Student: The target is a HEAT repeat domain-containing protein: MLSYFTDELPPAIQSVIQSPAGTTFEQIANQAVSALTMLDSPDVQSTAGQSVLVFLQGRGDSRQQEFVDRALQVMDKFPNYPRPRAAVALQALKTLAQKAS

The starting nanobody is: QVQLVESGGGPVEAGGSLRLSCAASGRTDGIKITAWFRQAPGKEREFLSVLRWNIRLTSIADSVKGRFTMSRDPAKITVYLQMNGLKPEDTAVYYCAAAKSTYLRIDRLDDEYYDWGQGTQVTVSS

Modelled complex:
Amino acid sequence: MLSYFTDELPPAIQSVIQSPAGTTFEQIANQAVSALTMLDSPDVQSTAGQSVLVFLQGRGDSRQQEFVDRALQVMDKFPNYPRPRAAVALQALKTLAQKAS
Amino acid sequence: QVQLVESGGGPVEAGGSLRLSCAASGRTDGIKITAWFRQAPGKEREFLSVLRWNIRLTSIADSVKGRFTMSRDPAKITVYLQMNGLKPEDTAVYYCAAAKSTYLRIDRLDDEYYDWGQGTQVTVSS
């Protein structure tokens, strides 16, 4: 069991990455999408989105885990471009939120 | 090639504190995560804490939460592990490790992507 800490995440995202063990993968993704769409800064959206995807690693089924890992790999291709990074993270989380298990 | 050097270990009495350092040198460009592990004699290596540099996210094992804190000095690619309230059970070799990937699974303790330091011994007496 891991605890996650950062000094720069919005409170709503802090709450998402501290979700209780019983919260489903899809619930976490949905909450993250809601929180991210309220943010004004692509830098903040990128950092917050990546933090949620990292939190989702090791959760869900093997296909969901591979999808999360692939999304993070795609974000690595845009290390200095917050708008593409934010777009990748948000779209990935929207896709993950829509997948009824 | 990344070279990692741990320091700050040694003998300490129960209840005491130590601060470990991990300095990175060599080809440090592209390091995305730096982590602390420990291994006690006869036991498997145990994950303690990891820092993801680009998002400044720290994860810490619940077994040491509240006693151990990880911090960083980005100017030197150096991380620290502050260990308070030390117990004899904390006796181990402490390792730092670095990887150039943001997608590394930290719930898997033996990942081939890590470069490892040589370790520093921490011995906690009763």

How does it sit?

Tutor: Every structure, gain, loss and tie here is a computational estimate, not a measurement. With each chain numbered sequentially, binder Thr58, Ile60 and Asp62 pair backbones with target Phe5, Ser3 and Met1. CDR2 also packs against the target helix bearing Gln50 and Val54, while CDR3 reaches target Leu72, Gln73 and Asp76.

Student: The first step is Thr102Ser/Tyr103Ser. Thr102 hydrogen-bonds to target Asp76; Tyr103 packs on target Leu72 and Gln73, with a backbone hydrogen bond to Gln57. Improvement or regression?

Tutor: A predicted regression, with no reliable placement. Shrinking both neighbors may remove too much packing here.

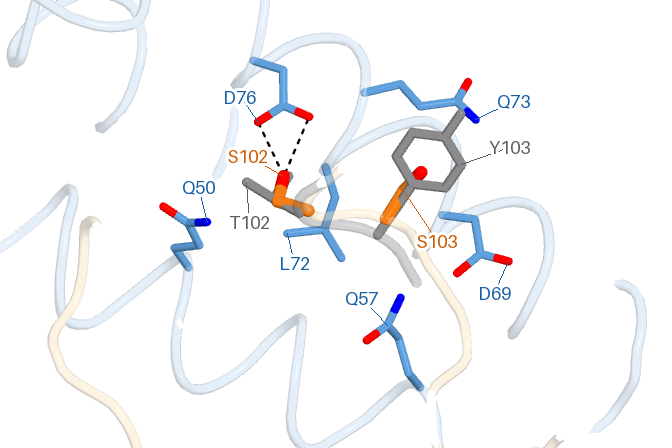
Thr102Ser/Tyr103Ser near target Leu72, Gln73 and Asp76, with old side chains gray, new ones orange and target residues blue. Dashes in these pictures mark polar contacts in a single prediction; the text follows the consensus of the predictions, so the two can differ.

Student: Leu104 grazes target Gln57, next to Tyr103's contacts. Should I expect Tyr103His/Leu104Arg to boost binding?

Tutor: No, a decline is predicted. The pose is uncertain, so neither the smaller ring nor the added charge can be singled out.

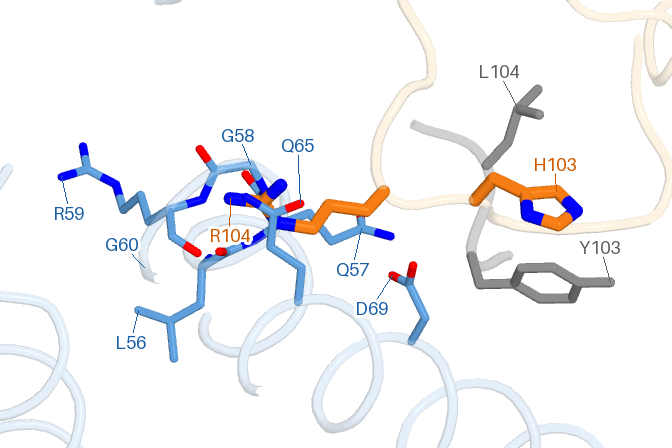
Tyr103His/Leu104Arg overlaid on the earlier pose near target Gln57 and Asp69.

Student: Your verdict on Thr102Ser/Leu104Ile, at the contacts with target Asp76 and Gln57?

Tutor: A predicted hindrance, without a dependable pose. Isoleucine branches nearer the backbone, which might constrain the loop.

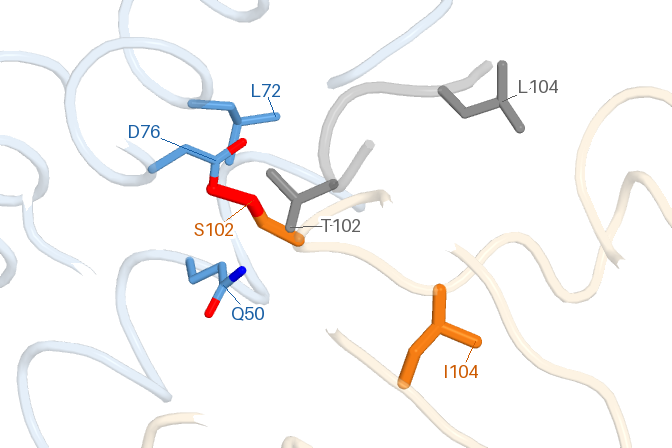
Thr102Ser/Leu104Ile near target Leu72 and Asp76.

Student: Asn54 hydrogen-bonds to target Gln50, Arg56 salt-bridges target Glu8, and Leu57 nestles among target Tyr4, Thr6, Ser51 and Val54. Can Asn54Thr/Arg56Leu/Leu57Ser/Tyr103Met out-bind the current lead?

Tutor: No, it is predicted to fall short, and its placement is unclear. Serine may poorly fill Leu57's niche, though four swaps obscure the cause.

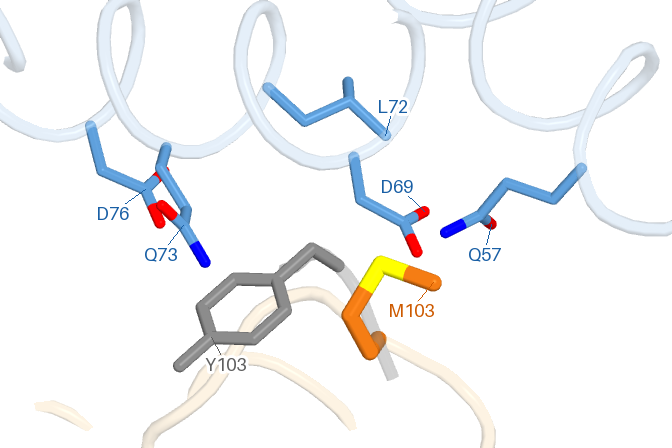
Tyr103Met overlaid on the earlier pose near target Leu72 and Gln73.

Student: Asn54His/Leu57Ala/Thr58Phe/Ser59Val also changes Thr58, paired with target Phe5, and Ser59, resting on target Tyr4. Better or worse?

Tutor: Worse in the model, with no convincing arrangement. Again, losing Leu57's bulk or Asn54's hydrogen bond could matter.

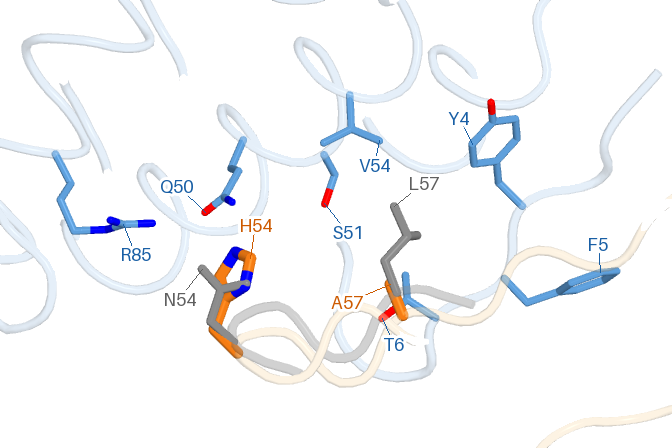
Asn54His/Leu57Ala overlaid on the earlier pose near target Tyr4, Gln50 and Val54.

Student: Should Arg56Gly/Thr102Ser help, at the contacts with target Thr6, Glu8 and Asp76?

Tutor: No, expect a decline. No trustworthy pose emerges; glycine might loosen the backbone that bonds to target Thr6.

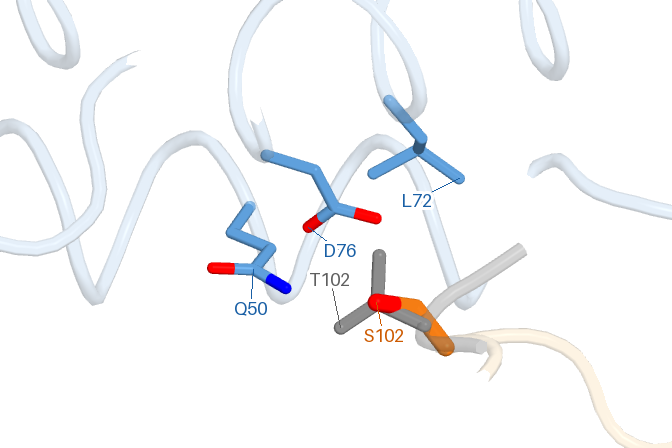
Thr102Ser overlaid on the earlier pose near target Leu72 and Asp76.

Student: Arg52 packs on target Val54, and Ser59 on target Tyr4. Is Arg52Tyr/Ser59Gly a help or a hindrance?

Tutor: A predicted help, and it becomes the current lead. Tyr52 keeps the packing and adds a hydrogen bond to target Gln57, plausibly outweighing Gly59's fainter contact. Binder Tyr103 leaves target Gln73, and binder Ile106 leaves target Leu2.

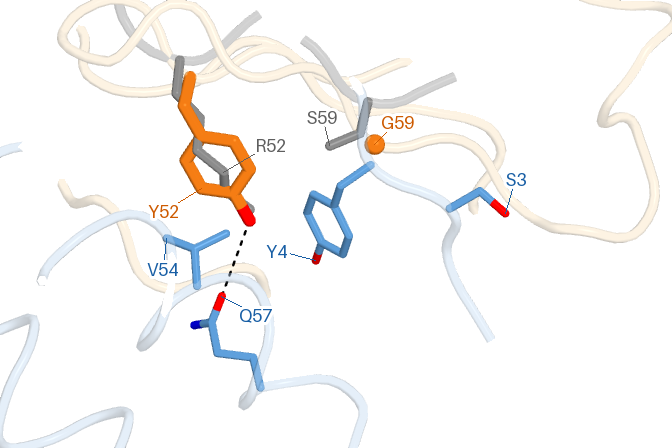
Arg52Tyr/Ser59Gly near target Tyr4, Val54 and Gln57.

Student: Tyr52 meets target Val54 and Gln57; Ile55 packs on target Thr47, Gln50 and Ser51. Can Tyr52Met/Ile55Met bind better?

Tutor: No, it is predicted to fall far short, with no settled pose. Methionine lacks tyrosine's hydroxyl and is floppier than isoleucine, so both positions may suffer.

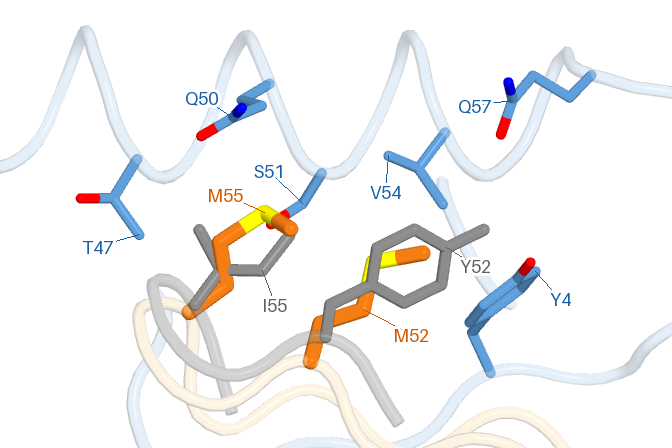
Tyr52Met/Ile55Met near target Thr47, Gln50, Val54 and Gln57.

Student: Gly59 brushes target Ser3 and Tyr4, and Tyr103 now rests on target Asp69. Is Gly59Tyr/Tyr103Glu an improvement?

Tutor: A large predicted regression, lacking a reliable pose. Tyrosine could crowd the strand pairing, and glutamate could repel target Asp69.

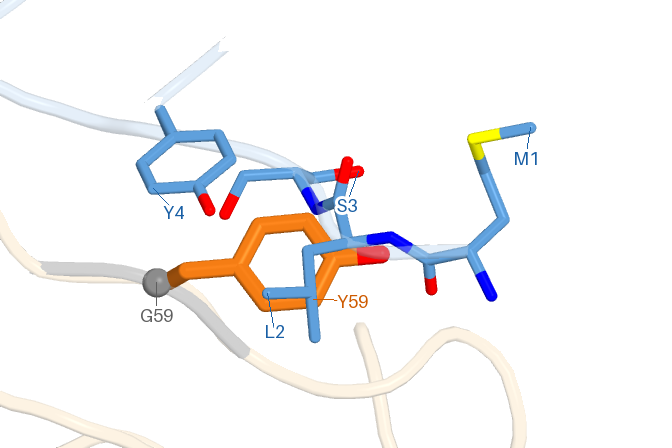
Gly59Tyr overlaid on the earlier pose near target Ser3 and Tyr4.

Student: Ser101 and Thr102 both hydrogen-bond to target Asp76 in the current lead. Should I expect a boost from Ser101His/Thr102Ser?

Tutor: Yes, a boost is predicted, and both swaps stay. Ser102 keeps its bonds, while His101 only skims target Asp76. Binder Arg105 gains a salt bridge to target Asp69, Tyr103 regains target Gln73, and Arg56's backbone bonds to target Thr6. Perhaps the loop seats better; Thr102Ser's effect apparently depends on its company.

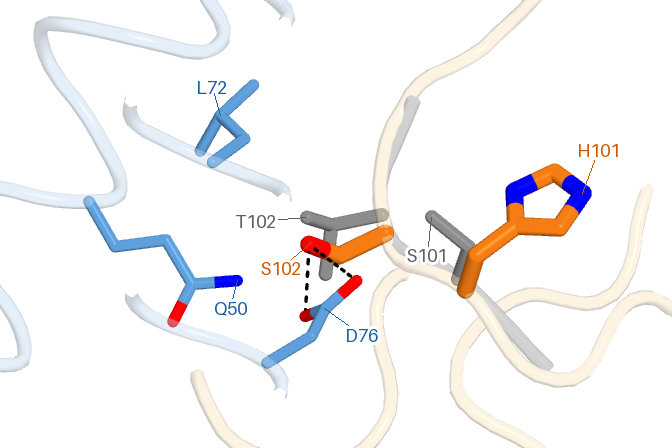
Ser101His/Thr102Ser near target Leu72 and Asp76.

Student: Your verdict on Ile55Met/Ser102Arg, changing the packing around target Gln50 and the bonds to target Asp76?

Tutor: A major predicted hindrance, with no credible placement. Arginine complements aspartate's charge but may be too long here, and Ile55Met is again a suspect.

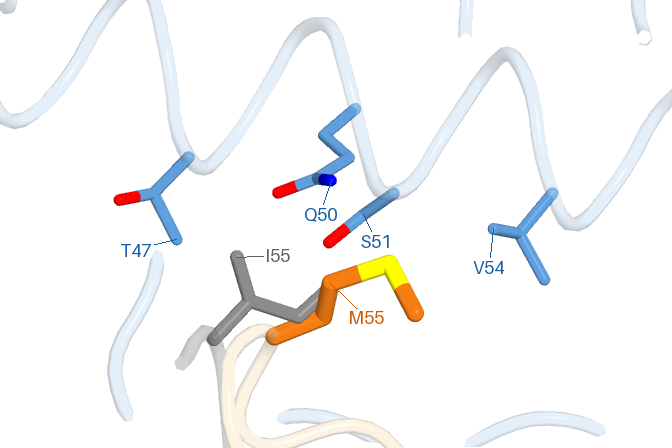
Ile55Met near target Thr47, Gln50 and Ser51.

Student: Can Tyr52Leu/Arg105Tyr out-bind the current lead, where Tyr52 bonds to target Gln57 and Arg105 to target Asp69?

Tutor: No, the model puts it far behind and cannot place it firmly. Leucine cannot make that hydrogen bond, nor tyrosine that salt bridge, which may explain it.

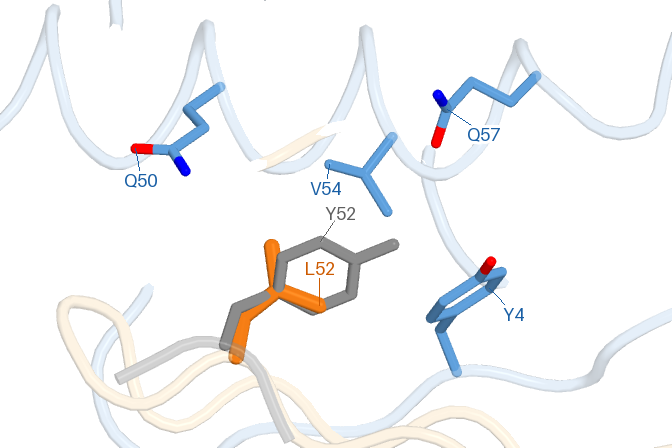
Tyr52Leu near target Val54 and Gln57.

Student: Arg56Ala/Gly59Ser/His101Ser/Ser102Thr changes contacts with target Glu8, Tyr4 and Asp76. Improvement or regression?

Tutor: A steep predicted regression, its pose unresolved. It reverses three retained swaps and trims Arg56, so the blame cannot be assigned.

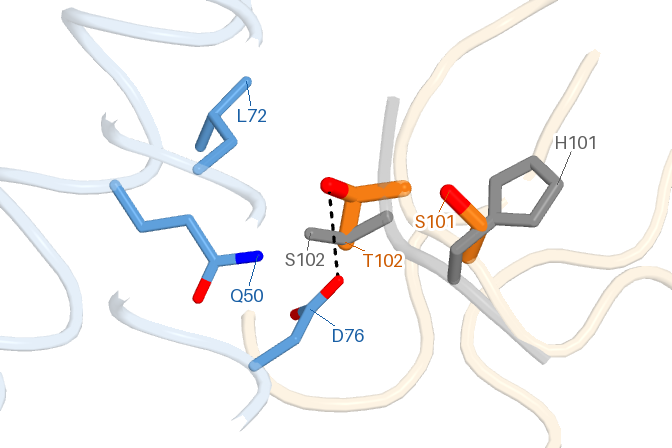
His101Ser/Ser102Thr near target Leu72 and Asp76.

Student: Arg56 meets target Thr6 and Glu8, Thr58 pairs with target Phe5, Ala99 has no stable contact, and Tyr103 packs on target Leu72 and Gln73. Should Arg56Asn/Thr58Val/Ala99Gly/Tyr103Ser boost binding?

Tutor: Yes, a large boost is predicted, making this the current lead. Asn56 and Val58 keep their backbone bonds, although the salt bridge to target Glu8 goes. Ser103 hydrogen-bonds to target Asp69's backbone, and Ser102 now packs on target Leu72. Valine suits strands, and Gly99, still without steady contact, might let CDR3 settle. No swap earns sole credit, especially as Tyr103Ser appeared in an earlier decline.

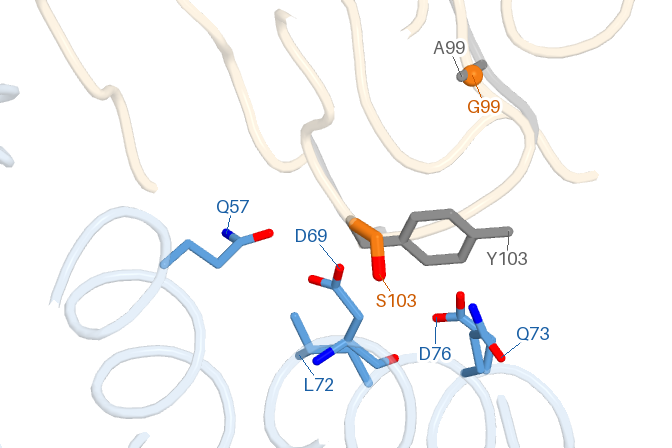
Ala99Gly/Tyr103Ser near target Asp69, Leu72 and Gln73.

Student: Leu104's backbone now bonds to target Gln57, and Arg105 just brushes target Asp69. Help or hindrance from Leu104Ile/Arg105Asn?

Tutor: A predicted hindrance. Ile104 keeps its bond, but Asn105 makes no lasting contact and Ser103 loses target Asp69's backbone, suggesting a shifted loop.

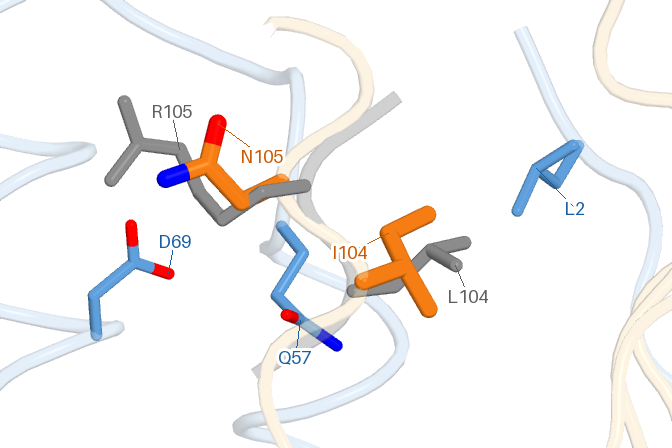
Leu104Ile/Arg105Asn near target Gln57 and Asp69.

Student: Tyr52 holds target Val54 and Gln57, and Val58 pairs with target Phe5. Can Tyr52Ser/Val58Met do better?

Tutor: No, it is predicted to trail badly. Met58 keeps the pairing, but Ser52 loses both partners and merely grazes target Gln50. Ser103 switches from target Asp69's backbone to its side chain. Losing the tyrosine is the likeliest cause.

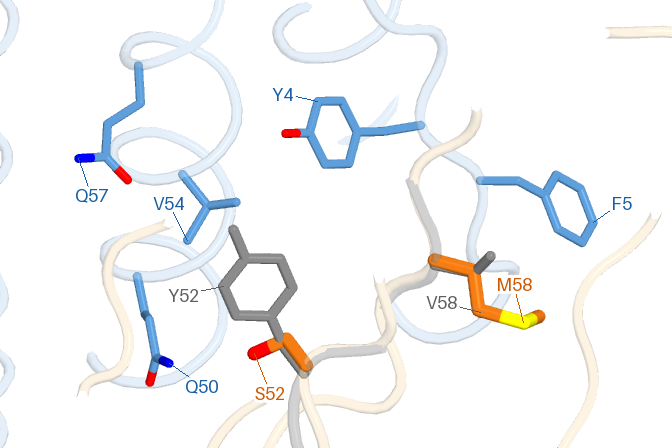
Tyr52Ser/Val58Met near target Phe5, Val54 and Gln57.

Student: Ile33 has no steady contact, and Arg105 skims target Asp69. Is Ile33Thr/Arg105Asn an improvement or a regression?

Tutor: Neither; it is predicted to perform on par, so the current lead stands. Neither new residue makes steady contact. Asn56 gains target Glu8 and Ser103 gains target Asp69's side chain, while Ser102 loses target Leu72. This hints that Leu104Ile drove the Leu104Ile/Arg105Asn decline.

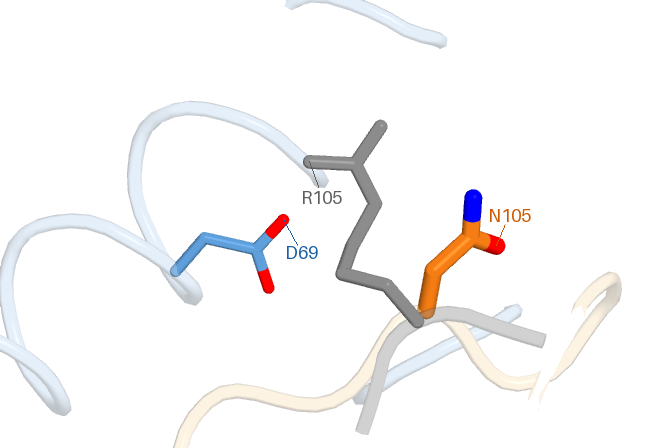
Arg105Asn near target Asp69.

Student: Which design is best overall?

Tutor: The one carrying Arg52Tyr/Arg56Asn/Thr58Val/Ser59Gly/Ala99Gly/Ser101His/Thr102Ser/Tyr103Ser. It is predicted to bind far better than the start, with moderate confidence in its interface: QVQLVESGGGPVEAGGSLRLSCAASGRTDGIKITAWFRQAPGKEREFLSVLYWNINLVGIADSVKGRFTMSRDPAKITVYLQMNGLKPEDTAVYYCAAGKHSSLRIDRLDDEYYDWGQGTQVTVSS

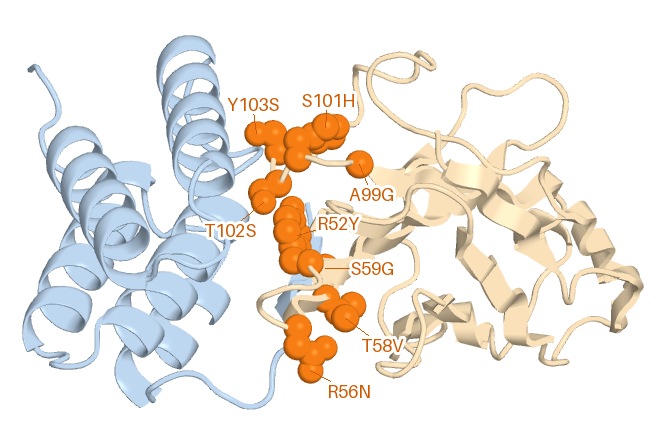
The final complex, target pale blue and binder pale orange, with changed side chains as orange spheres.

Student: What does this target want from a binder?

Tutor: The predictions favor backbone pairing from binder positions 58, 60 and 62 along the target's first strand, with valine at 58 and little bulk at 59. Against the nearby target helix, they favor Tyr52's ring and hydroxyl, Asn54's amide, and hydrophobic Ile55 and Leu57. In CDR3, small hydroxyl side chains at 102 and 103 suit target Asp76 and Asp69 when accompanied by the other retained swaps. Salt bridges from binder 56 and 105 look dispensable.

They argue against replacing Tyr52, shrinking Leu57, or placing methionine at 55, arginine at 102, glutamate at 103 or isoleucine at 104. Every step combines swaps, so each of these preferences is an inference.